# Edits to an antibody Fv against methylmalonyl-CoA epimerase

The target is methylmalonyl-CoA epimerase from Eubacteriales.

Target sequence: MKVKKLDHIGIITTALEEVLPVYTELLGLECHGEEILPGGEAKTVFIPCGDVELELLAATSPDSQTAQYFKAKGPGIDHFALEVDDINEAVEYLKSKGVKMVDQVPRPGAGGSMIAFISPEDAGGISLELCEKPKQ

Starting Fv, each chain numbered sequentially: VH: QVQLVQSGAEVKKPGSSVKVSCKASGYTSTDYFFHWVRQAPGQGLEWIGWIYLKTGKTEYNEKFKGKATITADESTNTAYMELSSLRSEDTAVYYCARQDLSDYPFYWGQGTLVTVSS VL: DIQMTQSPSTLSASVGDRVTITCRSSQSILRPIAGGRFEWYQQKPGKAPKLLIYKISKLQSGVPARFSGSGSGTEFTLTISSLQPDDFATYYCFQFYVTPYTFGQGTKVEVK

Structure prediction before any mutation:
């Protein structure tokens, strides 16, 4: 298992259209792609910032579990994502070391990636995502 | 339409073993988990473990390690659970349930009663 | 390990009553981004558990609209807005956020 880099930072927003101009108009960053995440309950806007992306998240419906989660946690940094070379190997390795995973096997994420979350209880209270980018 | 059919009731003597089966039909993907759940007479539900059909990987509730062994046959979409060294306290209904990666909910089998008596 | 504690353990009610069952987890079971891994089940004697509510608040197909679920963090509620004769049963909450996966101890709803 090998961590390649910090891939993105997931950020919960409550009013994406009000916050986005701060990044694009005031800070001059470029907005790349809006995507509805697998499961349909969240949308994201990616803002490249050097080799890392800022992932601005908003719920697609006020009545979903995702909306309730966003409301309970509030706006701000939600998670860090670390790119790994082989996500299946990484998940099995962490499990073999007694690390509790939220995802028992990798699942689809944004941009065709495969992802898996480590339980915050085993990551110092931090929501950590592992991701593997598509090769093609 | 997903259906889970479990093997029939078993009566066993203490010290023996039993193997319960659970066959899923109406689905062609192997990207799912089989779970086993125990319910002793008059008691609540206890999760035993899962097997991921695609890879055969398992995880067990620590309480049932050494008691239960979960296996699967991917070609027949069938999961098995073997209970070893049976005791009277192993008398229970044993349920299987299927959990898809992309879809909710869990789909439950009808249950298999295992009775352990001398 | 995550403990799921239901209250009350037994509830006597009449047809037409509003029934509320709570389930508390020993730690937060909200997960980043993807749905809640928390469900409510109904079970009648001799039958397999029947799913009522998934993802904390979503009503399973074929379940009457009088059932609803809510909650966040560590506290979850199942509500039956107007109890019907078919609703006398035992109810379980279930988390599959992290292993070992755990059920609440159950709440028996019985005729007053």

All structures and binding outcomes described here come from computational prediction, not measurement.

## Light-chain loops at Tyr69, Val102 and Phe117

The first trial is L:Leu30→Ala in CDR-L1 (L: and H: mark the binder's light and heavy chains; target residues have no prefix). The leucine rests against Tyr69, on a target helix. In the presence of this edit, predicted binding appears diminished, and the starting design remains the baseline. The variant has no reliable pose, so any explanation is tentative: the loop as it stands may depend on leucine's nonpolar contact.

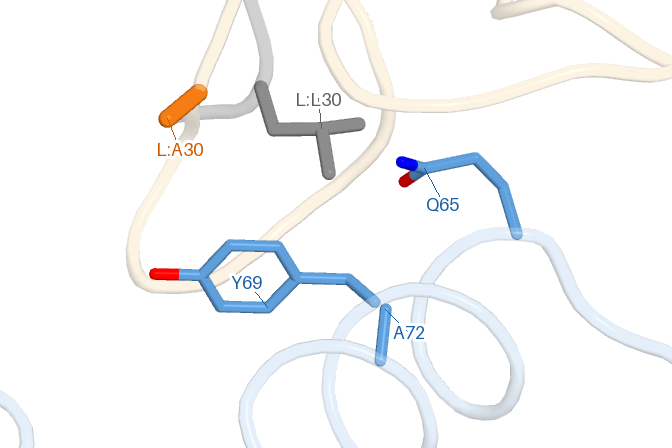
L:Leu30→Ala near Gln65, Tyr69 and Ala72, with the old side chain gray, the new one orange and target residues blue. In every panel, a dashed line is a polar contact in that particular model; the text counts only contacts that most of the models share.

L:Tyr97→Asn changes a CDR-L3 residue that lies against Val102 in a target loop. Set against the baseline, the variant's predicted binding is far inferior. No dependable pose emerges; a small amide probably cannot replace the broad ring that covers the valine.

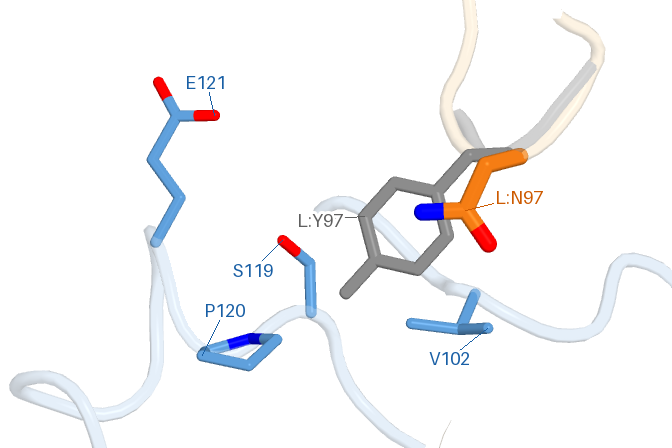
L:Tyr97→Asn with Val102, Ser119, Pro120 and Glu121.

L:Pro32→Lys replaces the CDR-L1 proline that meets Phe117 on a target strand. With this edit, the binder is predicted to grip the target far worse. Its placement is uncertain, but a charged amine is plausibly costly to bury among the nearby aromatic rings.

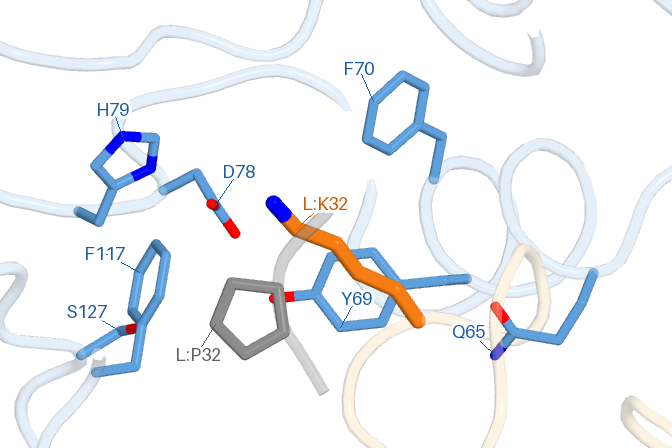
L:Pro32→Lys overlaid on the baseline pose, with Tyr69, Phe70, Asp78, His79 and Phe117.

## The heavy chain at Gln104 and Val105

H:Phe33→Val alters a CDR-H1 residue in contact with the target loop residues Gln104 and Val105. For this variant, modelled binding deteriorates sharply, and no convincing complex forms. Valine is also nonpolar, which suggests that the ring's reach and flat surface matter here.

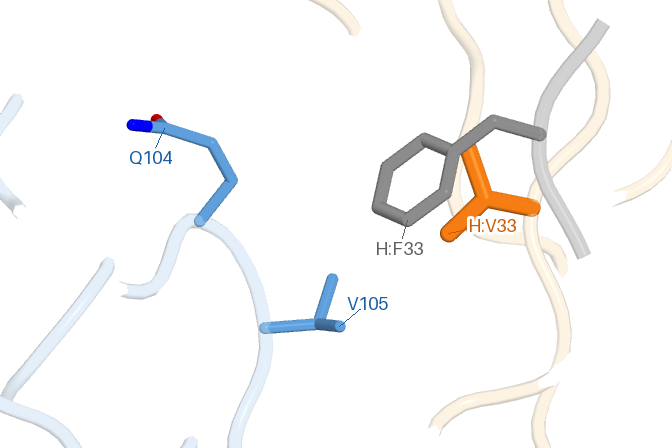
H:Phe33→Val with Gln104 and Val105.

## CDR-L1 at the hydrophobic patch

L:Ile33→Phe enlarges a side chain nestled among Leu37, Leu57, Phe70 and His79. The variant is predicted to bind about as strongly as the baseline and is not kept. The ring retains Leu37, Leu57 and His79 but trades Phe70 for Phe117, and the residue's backbone forms a hydrogen bond to Arg107. The gains and the loss may roughly cancel.

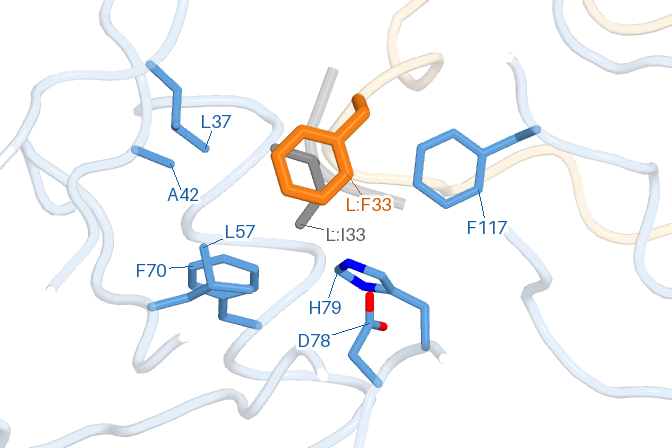
L:Ile33→Phe with Leu37, Leu57, Phe70, His79 and Phe117.

L:Leu30→Lys puts a charge in place of the leucine beside Tyr69. Its effect on predicted binding is strongly unfavorable, and the pose is unresolved. A long, charged side chain may be hard to accommodate against this helix.

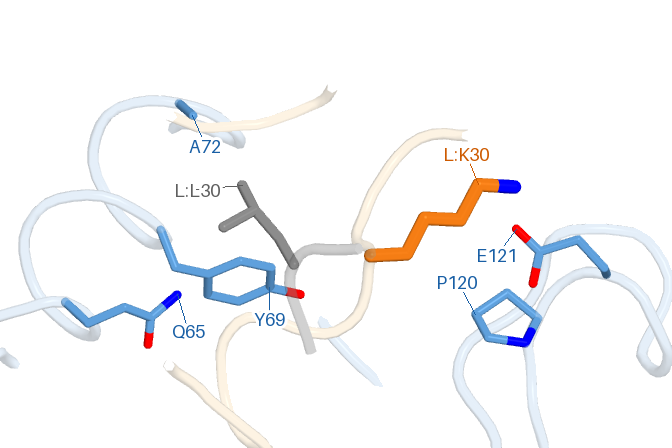
L:Leu30→Lys overlaid on the baseline pose, with Gln65, Tyr69, Pro120 and Glu121.

## CDR-L3 beside Lys100

L:Pro100→Lys changes a proline that only grazes the target's Lys100. In its presence, computed binding appears greatly diminished, with no trustworthy pose. So light a contact hardly explains the loss; proline may hold CDR-L3 in shape, and the two lysines may repel each other.

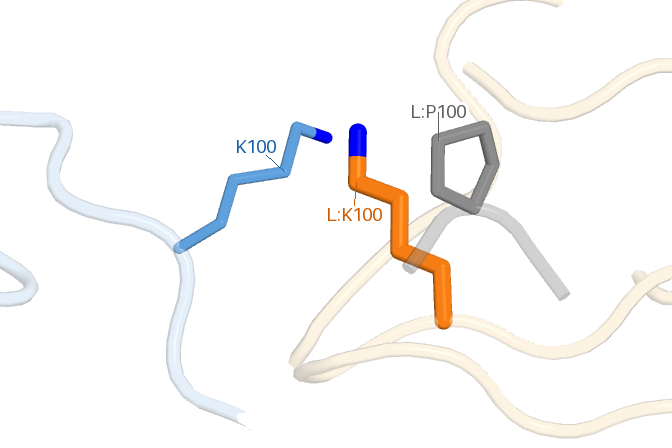
L:Pro100→Lys overlaid on the baseline pose, with the target's Lys100.

L:Val98→Ser replaces a residue in marginal contact with Lys100, Met101 and Ser119. Compared with the baseline, the variant is predicted to be far inferior in binding. It cannot be placed with confidence, and the contacts leave the size of the drop unexplained. Valine's branched side chain may help brace the loop.

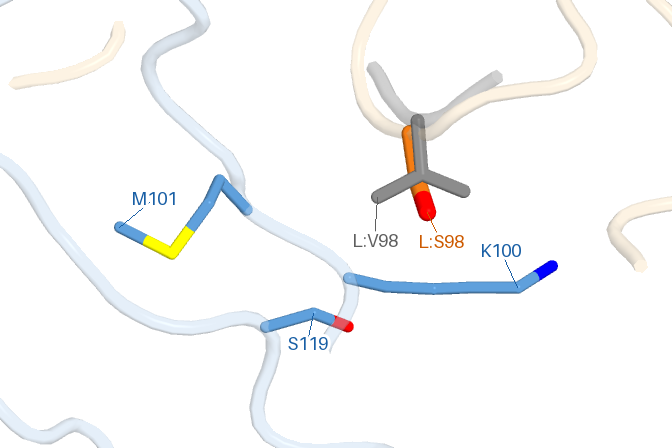
L:Val98→Ser with Lys100, Met101 and Ser119.

## The loop from Lys100 to Arg107

L:Arg31→His alters a CDR-L1 arginine that touches Val102 and forms a salt bridge with Asp103, but also presses against the like-charged Arg107. With this edit, the binder is predicted to grip the target better, and the variant becomes the baseline. Histidine keeps Val102 and adds Phe117, while the salt bridge and the Arg107 contact disappear. Elsewhere, L:Val98 settles against Lys100 and L:Ile33 leaves Leu57. A compact, largely neutral ring probably eases repulsion and suits its nonpolar neighbors, while L:Arg37 still pairs with Asp103.

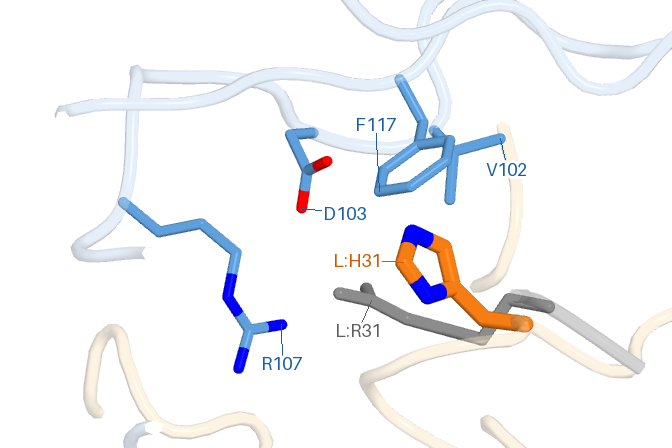
L:Arg31→His with Val102, Asp103, Arg107 and Phe117.

L:Thr99→Arg changes the CDR-L3 residue whose backbone hydrogen-bonds to Lys100. For this variant, predicted binding deteriorates severely, and no firm pose is found. A backbone bond needs no particular side chain, so arginine's bulk, or its charge near Lys95 and Lys100, is the likelier cause.

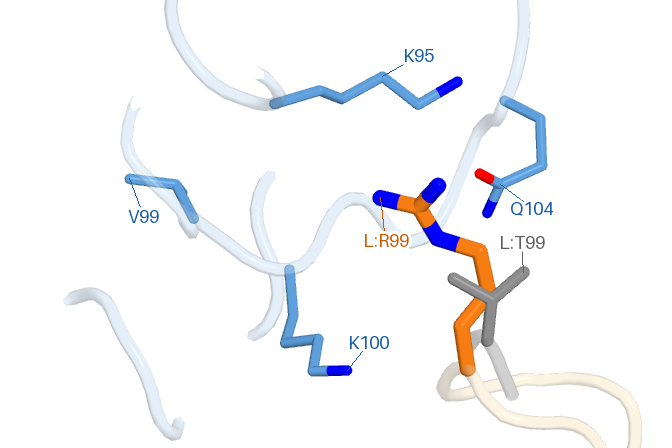
L:Thr99→Arg overlaid on the baseline pose, with Lys95, Val99, Lys100 and Gln104.

H:Tyr52→Ile replaces a CDR-H2 ring that leans on Val105. The variant is expected to bind about as strongly as the baseline, which stays in place. Isoleucine only brushes Val105, suggesting that close contact from this position contributes little.

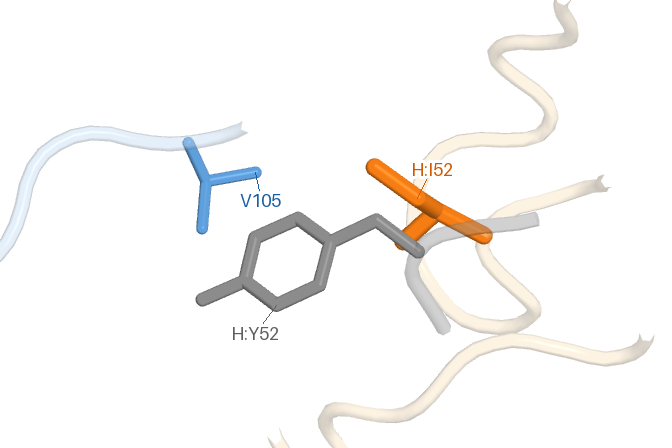
H:Tyr52→Ile with Val105.

## CDR-L1 at Tyr69

L:Leu30→Ala again shortens the leucine against Tyr69, now in the baseline carrying L:His31. This time the predicted effect on binding is favorable, and the edit is carried forward. Alanine still touches Tyr69, L:His31 gains Pro120, and L:Pro32 moves from Phe117 to Asp78. The smaller side chain may let the loop reseat in a way that helps with histidine next door but not with arginine. Only position 31 distinguishes this trial from the first, so the edit's predicted value depends on that neighbor.

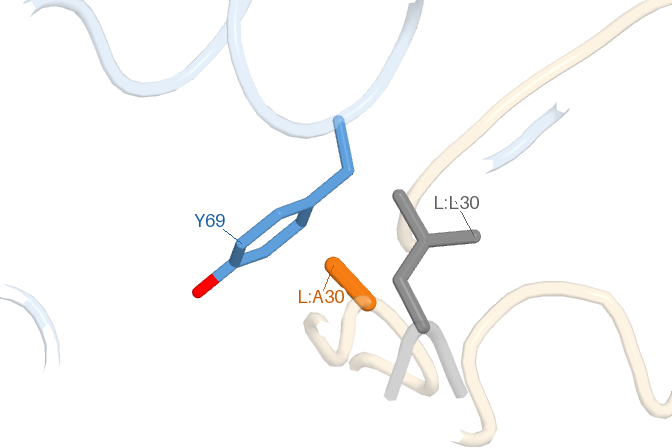
L:Leu30→Ala with Tyr69.

## CDR-H3 and CDR-L3

H:Pro105→Lys changes a CDR-H3 residue with no persistent target contact. In its presence, predicted binding appears essentially unaffected, and the edit is not retained. Lysine makes no lasting contact either, which probably explains the tolerance.

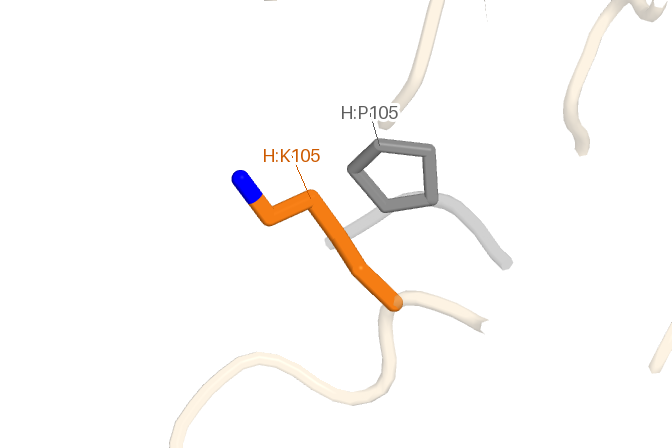
H:Pro105→Lys, with no target residue close enough to draw.

L:Tyr97→Leu substitutes an aliphatic side chain for the ring on Val102. Set against the baseline, this variant's modelled binding is far inferior, and its pose is unreliable. Since both polar asparagine and nonpolar leucine fare badly, the site seems to need tyrosine's size, flat shape or hydroxyl; these trials do not separate those features.

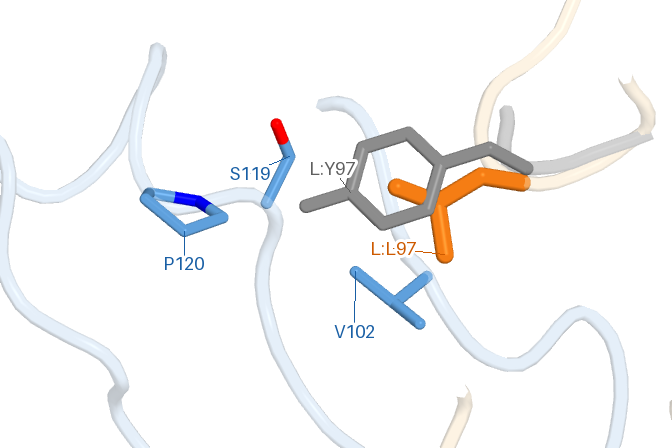
L:Tyr97→Leu with Val102, Ser119 and Pro120.

## CDR-L1 along the Gln65–Phe70 helix

L:Ala30→Thr adds a branch and a hydroxyl to the alanine touching Tyr69. With this edit, the binder is predicted to grip the target worse, so alanine stays. Threonine still reaches Tyr69, but L:His31 loses Pro120, L:Pro32 loses Asp78, and the salt bridge from L:Asp1 to Lys100 breaks. The extra bulk seems to undo the seating that alanine allows.

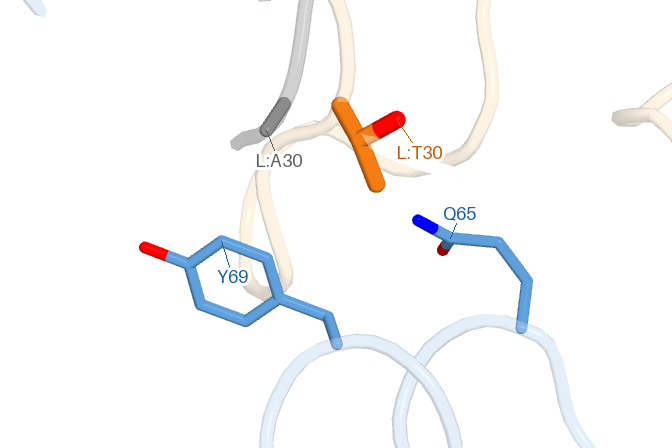
L:Ala30→Thr with Gln65 and Tyr69.

L:Pro32→Phe replaces the proline, which now lies against Tyr69 and Asp78. For this variant, predicted binding improves greatly, and it becomes the baseline. The ring reaches Leu37, Ala42, Leu57, Thr66, Tyr69, Phe70 and His79, including residues that L:Ile33 contacts in the starting design. It probably fills a largely hydrophobic pocket between the helix and the strands that proline is too short to occupy. Such a pocket would also account for lysine's poor showing here.

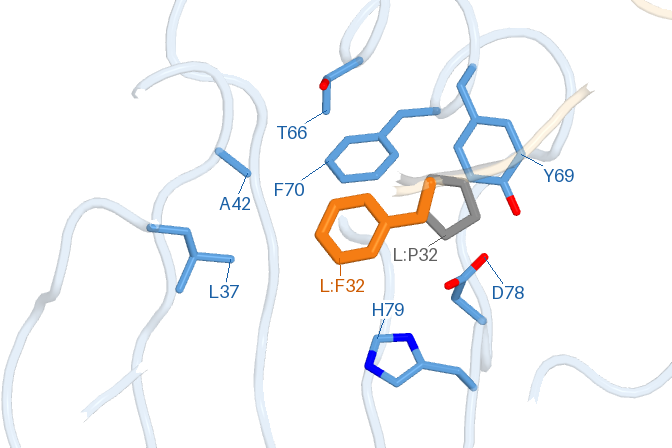
L:Pro32→Phe with Leu37, Ala42, Thr66, Tyr69, Phe70 and His79.

L:Ser28→Lys changes a CDR-L1 serine that has no consistent contact with the target. The variant is computed to bind about as strongly as the baseline and is not adopted. Lysine merely skims Glu121, probably too loosely for the opposite charges to help.

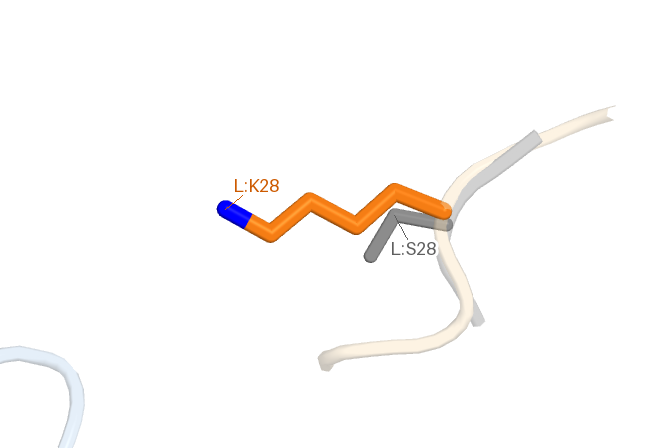
L:Ser28→Lys, with no target residue close enough to draw.

## The resulting complex

The best design carries L:Arg31→His, L:Leu30→Ala and L:Pro32→Phe. It is predicted to bind far better than the starting design, with a confidently modelled interface.

Its sequence: VH: QVQLVQSGAEVKKPGSSVKVSCKASGYTSTDYFFHWVRQAPGQGLEWIGWIYLKTGKTEYNEKFKGKATITADESTNTAYMELSSLRSEDTAVYYCARQDLSDYPFYWGQGTLVTVSS VL: DIQMTQSPSTLSASVGDRVTITCRSSQSIAHFIAGGRFEWYQQKPGKAPKLLIYKISKLQSGVPARFSGSGSGTEFTLTISSLQPDDFATYYCFQFYVTPYTFGQGTKVEVK

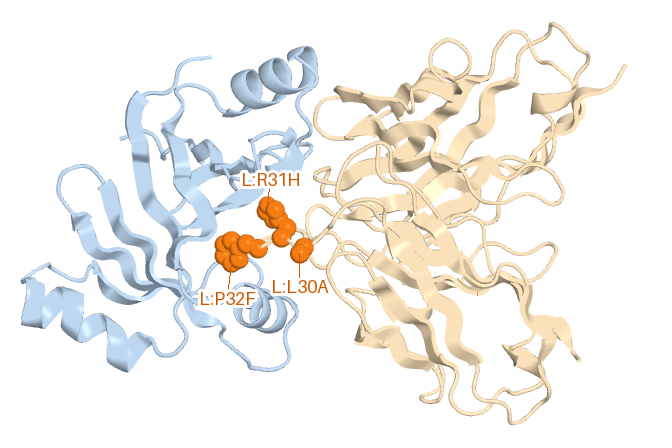
The final complex, with the target pale blue, the binder pale orange and the side chains that differ from the start as orange spheres.

## What the target wants from a binder

The predictions favor a large aromatic side chain at L:32, in the pocket lined by Leu37, Leu57, Tyr69, Phe70 and His79. Beside it, they favor histidine over arginine at L:31, against Val102, Phe117 and Pro120, and, once that histidine is present, a small alanine at L:30.

Along the target's loop, they favor keeping the rings of L:Tyr97 on Val102 and H:Phe33 on Gln104 and Val105, together with L:Val98, L:Thr99 and L:Pro100 near Lys100. Salt bridges complete the modelled interface, though no trial tests them directly: L:Asp1 with Lys100, L:Arg37 with Asp103, L:Lys55 with Glu41, H:Glu59 with Lys95 and H:Asp103 with Arg107.

The predictions disfavor lysine or arginine at L:30, L:32, L:99 and L:100 as tried, and smaller replacements at H:33, L:97 and L:98. The substitutions tried at L:28, L:33, H:52 and H:105 make little predicted difference.